# Reshaping a minibinder for a Pseudomonas tetratricopeptide repeat protein

The starting design is a 90-residue minibinder that lays three strands across the helices and loops of its target, a tetratricopeptide repeat protein from Pseudomonas. All structures and binding outcomes here are computed predictions, not measurements.

Target sequence: MNDLSEINLPLSQEIVAIVEAGNLLHEAGAYESALEKYGESWNMLPEPKEQWDLAHWIAKCYSRLYLELECYDEAKVWAVRAVQTKPPRETSSFILLGASHLGANEKESAYKFFKKAFELGKGRAFQGFDKKYLDFFTGYEEK

Starting binder: MERVRVVIIDIGFEDGEDSVEFYLYFRLRGEEDGTVSREKLSAEVSGSESEDERLDEAVERLLESLEENPALKDSPEALERLRAVLEELR

The predicted pose of the binder on its target:
Amino acid sequence: MNDLSEINLPLSQEIVAIVEAGNLLHEAGAYESALEKYGESWNMLPEPKEQWDLAHWIAKCYSRLYLELECYDEAKVWAVRAVQTKPPRETSSFILLGASHLGANEKESAYKFFKKAFELGKGRAFQGFDKKYLDFFTGYEEK
Amino acid sequence: MERVRVVIIDIGFEDGEDSVEFYLYFRLRGEEDGTVSREKLSAEVSGSESEDERLDEAVERLLESLEENPALKDSPEALERLRAVLEELR
Repeated sequence: MNDLSEINLPLSQEIVAIVEAGNLLHEAGAYESALEKYGESWNMLPEPKEQWDLAHWIAKCYSRLYLELECYDEAKVWAVRAVQTKPPRETSSFILLGASHLGANEKESAYKFFKKAFELGKGRAFQGFDKKYLDFFTGYEEK
Repeated sequence: MERVRVVIIDIGFEDGEDSVEFYLYFRLRGEEDGTVSREKLSAEVSGSESEDERLDEAVERLLESLEENPALKDSPEALERLRAVLEELR
């Protein structure tokens, strides 16, 4: 993953500040305003956007918020982007993607992504997420 | 020394039969010049009797590494933010 601050520090600083503002809005329950900030920060990324570690961060912020809103199609799109841009051993993006699929009642896909997280960190990969995700994974009978 | 804030935190794992390695990825933003730096800490634990024991030991080692990290020396709020994240893993 590339670090935008190494080639355009002012732009990196501006994007970071906007994402932070979005996170504060998210914490305050201003969900629509938070989504606007995440969108603003995403649009500011130079092409190709997926080369940046900032893209990973923004994608995770988006996916988490859409999951809370039960907007599973949107959560899934952003979770895919988070998976594409994650550090190699990072597990939370797989959980977000599995959770997005599970919310959309796509159980086989949810299981596959939870399994990827489980292979990396076992039950610990599910720490900090709703207990129902690990419960689903451990109880699912793969075809 | 510039004060920093934590802006990105990711946790990663590599779990084996007799060992586990925990990764804490984070980015710091300088409050004065806005410099953003990438930081990675890891702890490998092997030979512990259970998963819970390996997790506790890994968290303790990562906490020790955070206390010693020069980038956090003058930033107690950033340190406490990262500490809280690690404590939630227990």

Along the binder's first strand, V7 and I8 rest on target W57, D10 pairs with target K60, and F13 nestles among target T91, L120, G121, R124 and A125. Binder arginines reach the target's acidic D3, E20 and D53, while the binder's helices touch target R124 and Q127.

Each round makes its swaps in the template, the best binder so far.

## Round 1

What do Y25P and R29T do together?

Predicted affinity falls sharply. These second-strand swaps remove a ring resting on target P87 and a salt bridge to target E20, and no reliable pose emerges. Proline may disrupt the strand, though its effect is not isolated.

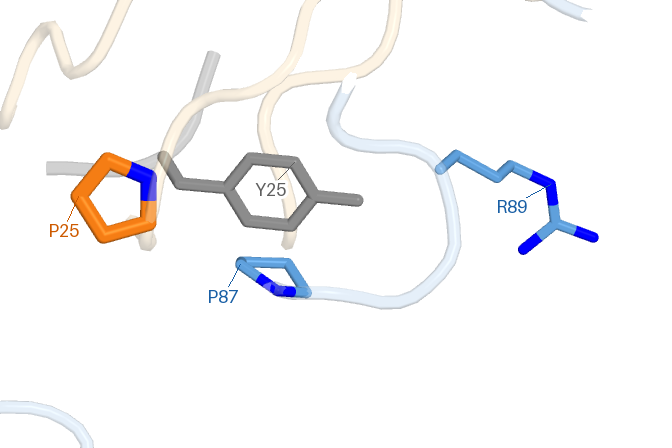
Y25P overlaid on the template's pose near target P87 and R89, with the old side chain gray, the new one orange and target residues blue. Each close-up shows one of several predicted models, with close polar atoms joined by dashes; a bond that most other predictions lack is treated as absent in the text.

## Round 2

How does Y23D fare?

Predicted affinity decreases. In the template, this second-strand tyrosine lies against target R89. Aspartate could in principle pair with arginine, but its placement is uncertain, and the result suggests that a broad ring serves better.

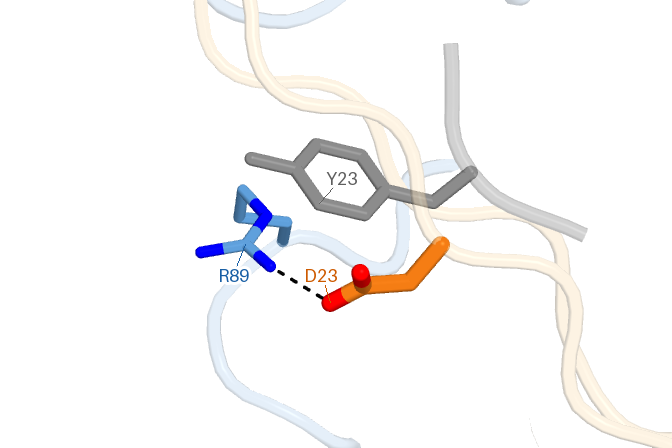
Y23D beside target R89.

## Round 3

What follows from V20M?

Predicted affinity is lower. The second-strand valine has no lasting contact with the target, and the variant has no dependable pose, so contacts do not explain the loss.

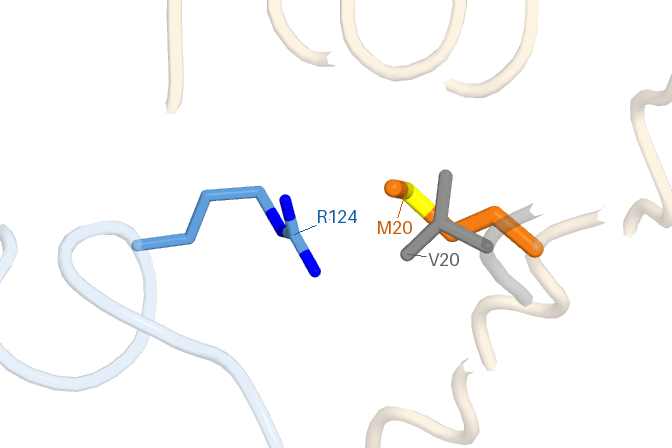
V20M with target R124.

## Round 4

What happens with E14R and R29K?

Predicted affinity falls steeply, leaving no trustworthy pose. The binder's loop residue E14 pairs with target R89 in the template, and binder R29 with target E20. Lysine keeps its position's charge, whereas the new arginine may repel R89, but either swap could contribute.

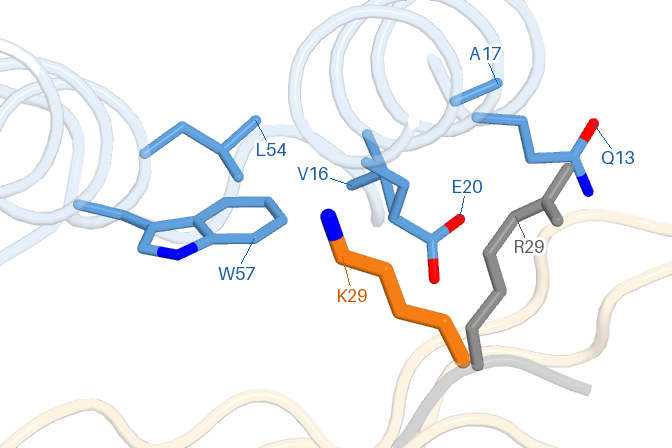
R29K overlaid on the template's pose near target V16, A17 and E20.

## Round 5

Does G34T change anything?

Predicted affinity is far lower. The third-strand glycine hydrogen-bonds through its backbone to target Q13. The variant cannot be placed reliably, but a branched side chain may crowd this close approach.

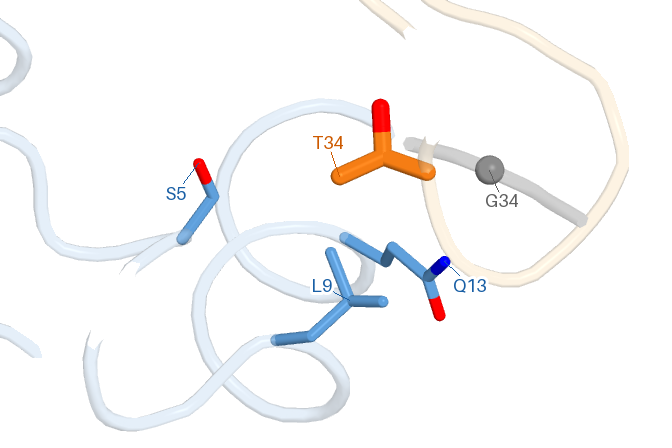
G34T on the template's pose, with target S5, L9 and Q13.

## Round 6

What is the effect of D10L with L55E?

Predicted affinity decreases greatly. Leucine cannot reproduce the aspartate's hydrogen bond to target H56 or its salt bridge to target K60, and glutamate puts charge where the first helix leans on target R124. The new pose is uncertain, as is each swap's share.

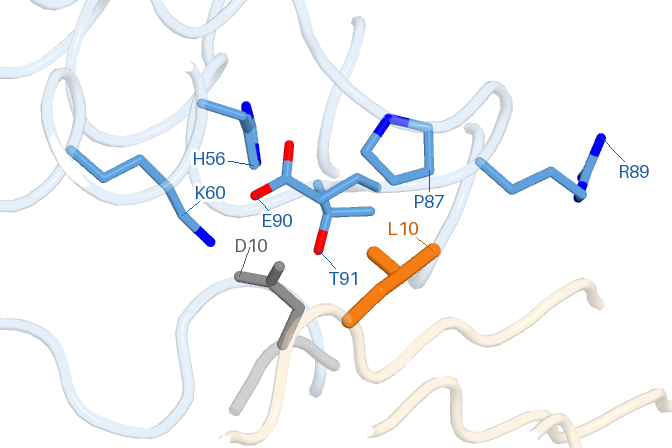
D10L among target H56, K60 and E90.

## Round 7

How do I8W and F13D play out?

Predicted affinity is much lower, with no convincing pose. The first swap adds bulk against target W57, and the second puts a short acid where a ring fills the pocket around target L120 and A125. Crowding and lost hydrophobic packing are both plausible.

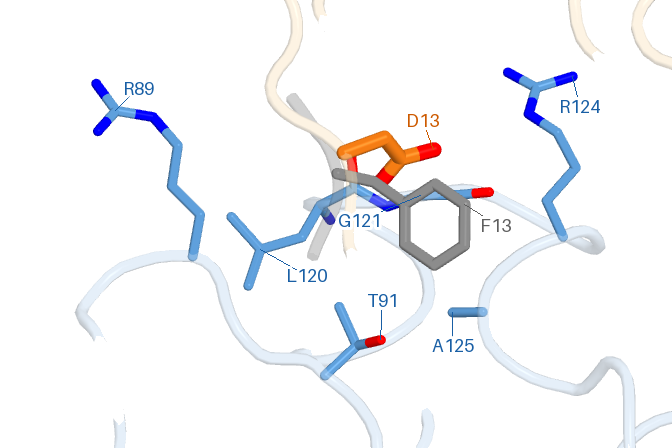
F13D on the template's pose, among target T91, L120, R124 and A125.

## Round 8

What does T35E do?

Predicted affinity falls a long way. This third-strand threonine only grazes target Q13, and the variant's position is unresolved, so the contacts leave the size of the loss unexplained.

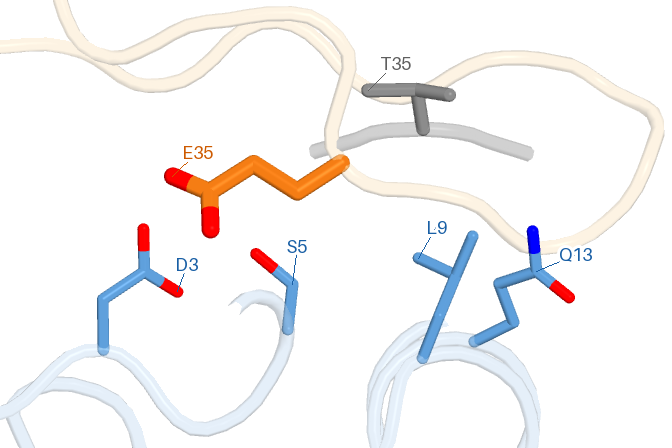
T35E overlaid on the template's pose near target D3, S5 and Q13.

## Round 9

What comes of F13I plus L89F?

Predicted affinity decreases. A branched side chain replaces the ring beside target L120, while a ring replaces the second-helix leucine touching target Q127. Isoleucine may fill the pocket poorly, but no clear pose or single swap confirms this.

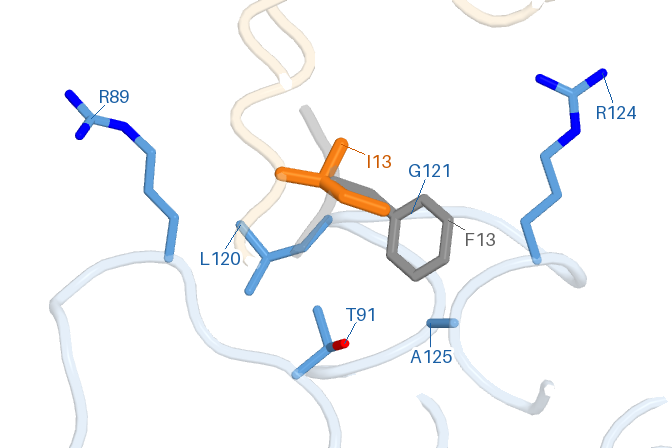
F13I among target T91, L120, R124 and A125.

## Round 10

How does L55V fare?

Predicted affinity rises sharply, and this variant becomes the template. Leucine presses on target R124 from the first helix, whereas valine only brushes it. Binder E51 gains a salt bridge to R124 and binder Y25 a hydrogen bond to the backbone of target P88, although binder V7 loses its packing on target E20 and W57. The shorter side chain may let the surfaces settle together differently.

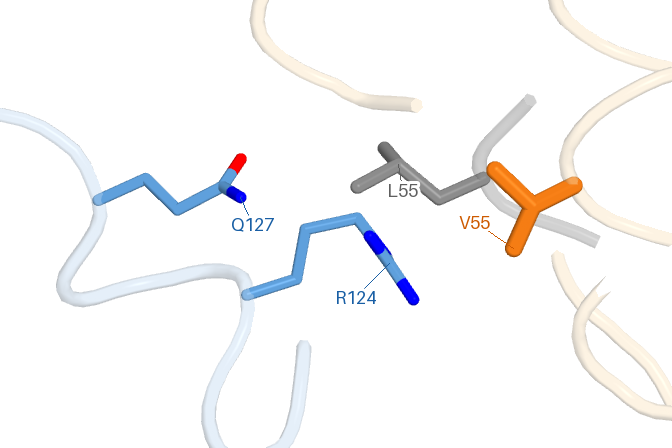
L55V beside target R124 and Q127.

## Round 11

What happens with I8S and E88A?

Predicted affinity increases, and both swaps join L55V in the template. Serine still lies against target W57. Alanine, in the second helix, keeps the backbone hydrogen bond to target Q127 and adds packing there.

Binder I11 gains a backbone hydrogen bond with target T91, and binder V7 regains its lost packing, while links from binder R27 to target D3 and binder R38 to target M1 disappear. Smaller side chains may allow a closer fit, though neither swap can be credited alone.

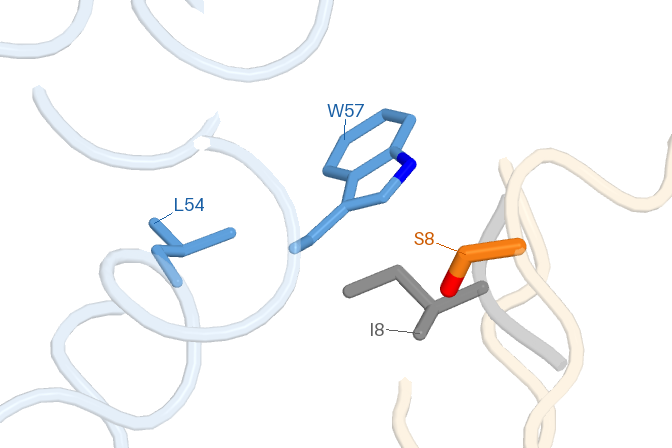
I8S beside target L54 and W57.

## Round 12

What follows from R29V?

Predicted affinity is about the same, so the template stays. Arginine touches target A17 and pairs with target E20, while valine merely skims target V16. That salt bridge appears dispensable, perhaps because binder R5 also pairs with E20.

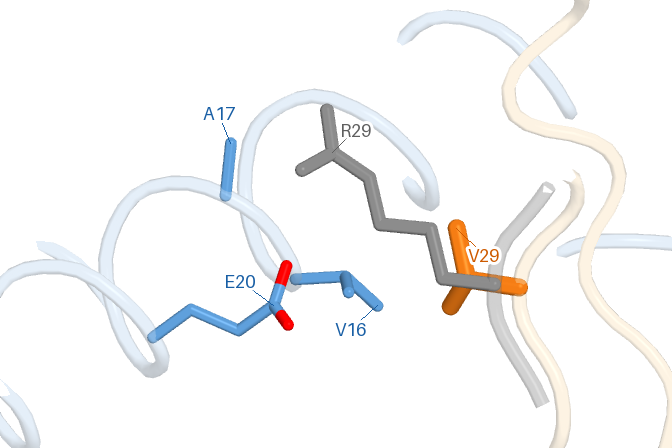
R29V near target V16, A17 and E20.

## Round 13

What do F13W and R27H do together?

Predicted affinity falls. Tryptophan adds a hydrogen bond to target T91 but loses packing on target L120. Histidine, on the second strand, trades a salt bridge to target D53 for a hydrogen bond and packing there, and leaves target L54. Binder I11 also loses its backbone bond to T91. This round alone cannot separate the swaps.

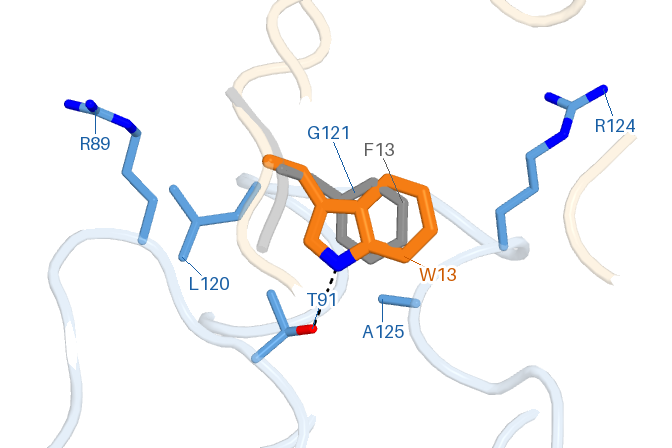
F13W among target R89, T91, L120 and R124.

## Round 14

And F13W by itself?

Predicted affinity is again lower. Tryptophan keeps the pocket contacts and hydrogen-bonds to target T91, yet binder I11 loses its backbone bond there, and binder F22 and L89 come off target R124. New contacts, including a salt bridge from binder D52 to R124, evidently do not compensate. The larger ring may push its neighbors away from the target.

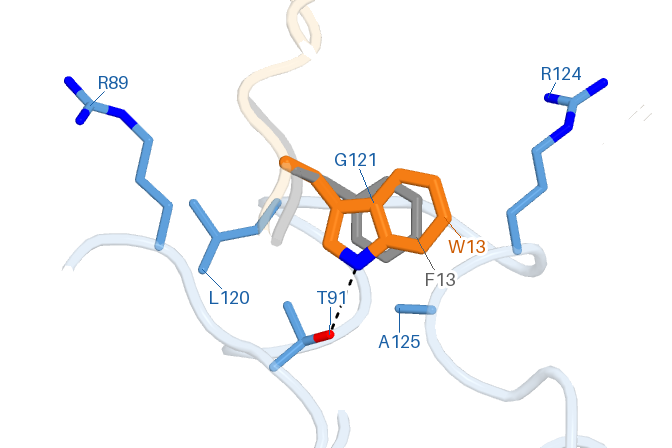
F13W with target T91, G121, R124 and A125.

## Round 15

And R27H by itself?

Predicted affinity holds roughly steady, and the swap is not kept. Histidine rests on target D53 and hydrogen-bonds to it, apparently an adequate substitute for the salt bridge. This points to tryptophan as the source of the loss in round 13.

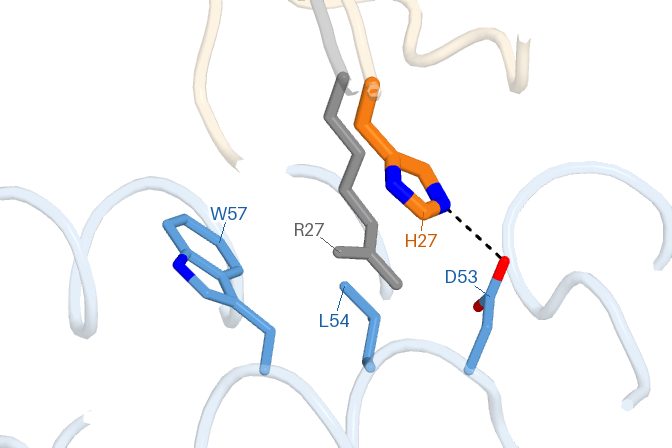
R27H near target D53, L54 and W57.

## Round 16

How do E14W and Y23F play out?

Predicted affinity barely moves, leaving the template as it is. The glutamate's salt bridge and the tyrosine's hydrogen bond to target R89 vanish, but both new rings lie against that arginine. Covering it may matter more than making polar bonds to it.

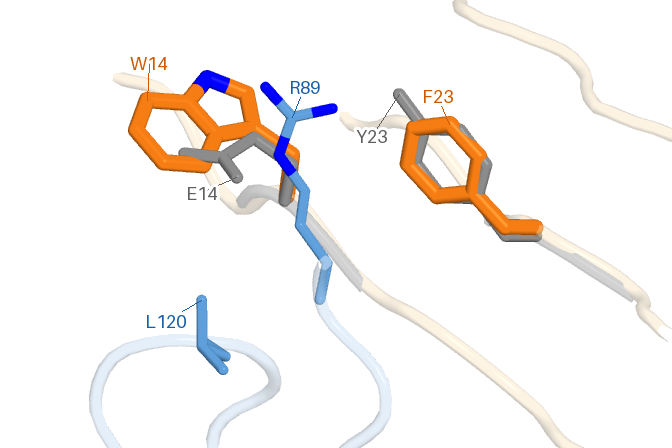
E14W and Y23F with target R89 and L120.

## Round 17

What comes of E14Y plus D15N?

Predicted affinity is essentially unchanged, and neither loop swap is carried forward. Tyrosine keeps the packing on target R89 without the salt bridge. Asparagine retains the backbone bond to target L120, adds a hydrogen bond to that backbone and touches target K122. Extra contacts need not bring a net gain.

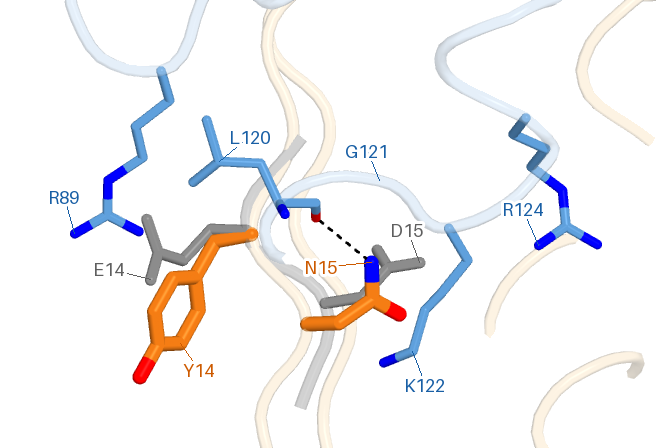
E14Y and D15N near target R89, L120 and K122.

## Round 18

What is the effect of F13Y with E51L?

Predicted affinity stays about level, so the template stands. Tyrosine preserves the pocket contacts and hydrogen-bonds to the backbone of target R124, while leucine gives up the salt bridge to that residue. Both swaps may be neutral, or their effects may cancel.

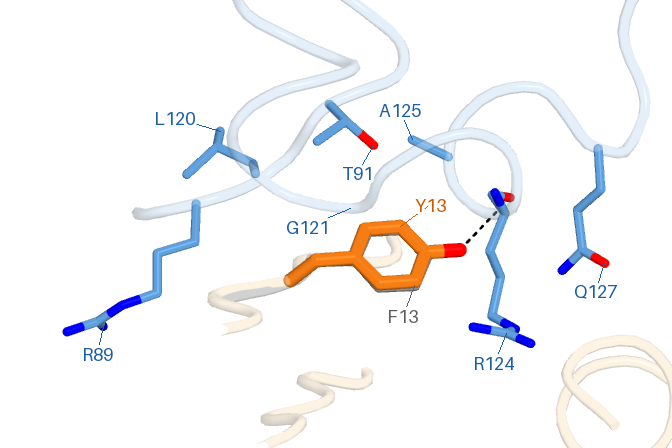
F13Y among target T91, L120, R124 and A125.

## Round 19

What happens with Y25R and R27Y?

Predicted affinity decreases sharply. The new arginine still touches target P87 and takes over the salt bridge to target D53, but the bond to the backbone of target P88 is gone. The new tyrosine rests on target D53 and L54 and hydrogen-bonds to target D3. Binder I11 and F13 lose contacts with target T91 and L120, respectively, suggesting that the pair unsettles the first strand.

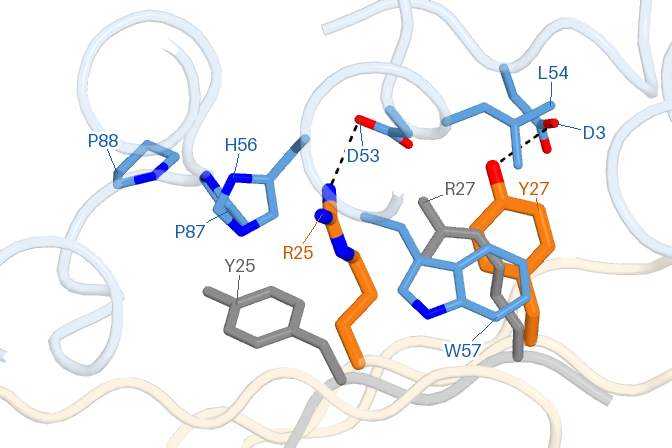
Y25R and R27Y near target D3, D53, L54, P87 and P88.

## What the target wants

The best design carries I8S, L55V and E88A, with a confidently modelled interface and far higher predicted affinity than the start.

Final binder: MERVRVVSIDIGFEDGEDSVEFYLYFRLRGEEDGTVSREKLSAEVSGSESEDERVDEAVERLLESLEENPALKDSPEALERLRAVLEALR

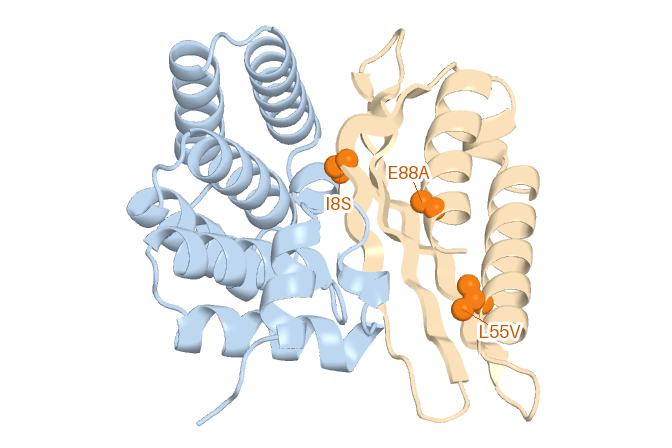
The final complex, with the target pale blue, the binder pale orange and side chains that differ from the start as orange spheres.

The predictions favor a first strand held close to the target, with binder I11 and F13 making backbone bonds to target T91 and R89. Binder position 13 suits a six-membered aromatic ring in the pocket around target L120, and rings at binder positions 23 and 25 cover target R89 and P87. Binder D10 meets target H56 and K60, though it is never changed alone.

Compact side chains are favored elsewhere on the binder: valine at 55 beside target R124, glycine at 34 beside target Q13 and, as a pair, serine at 8 and alanine at 88. Binder arginines complement the target's acids, but the salt bridges from positions 27 and 29 each appear replaceable, as does the one from position 14 when a ring keeps the packing.

The predictions argue against tryptophan at binder position 13, methionine at 20, aspartate at 23, threonine at 34 and glutamate at 35. Paired swaps also cast doubt on leucine at 10, nonaromatic residues at 13, arginine at 14, and proline or arginine at 25.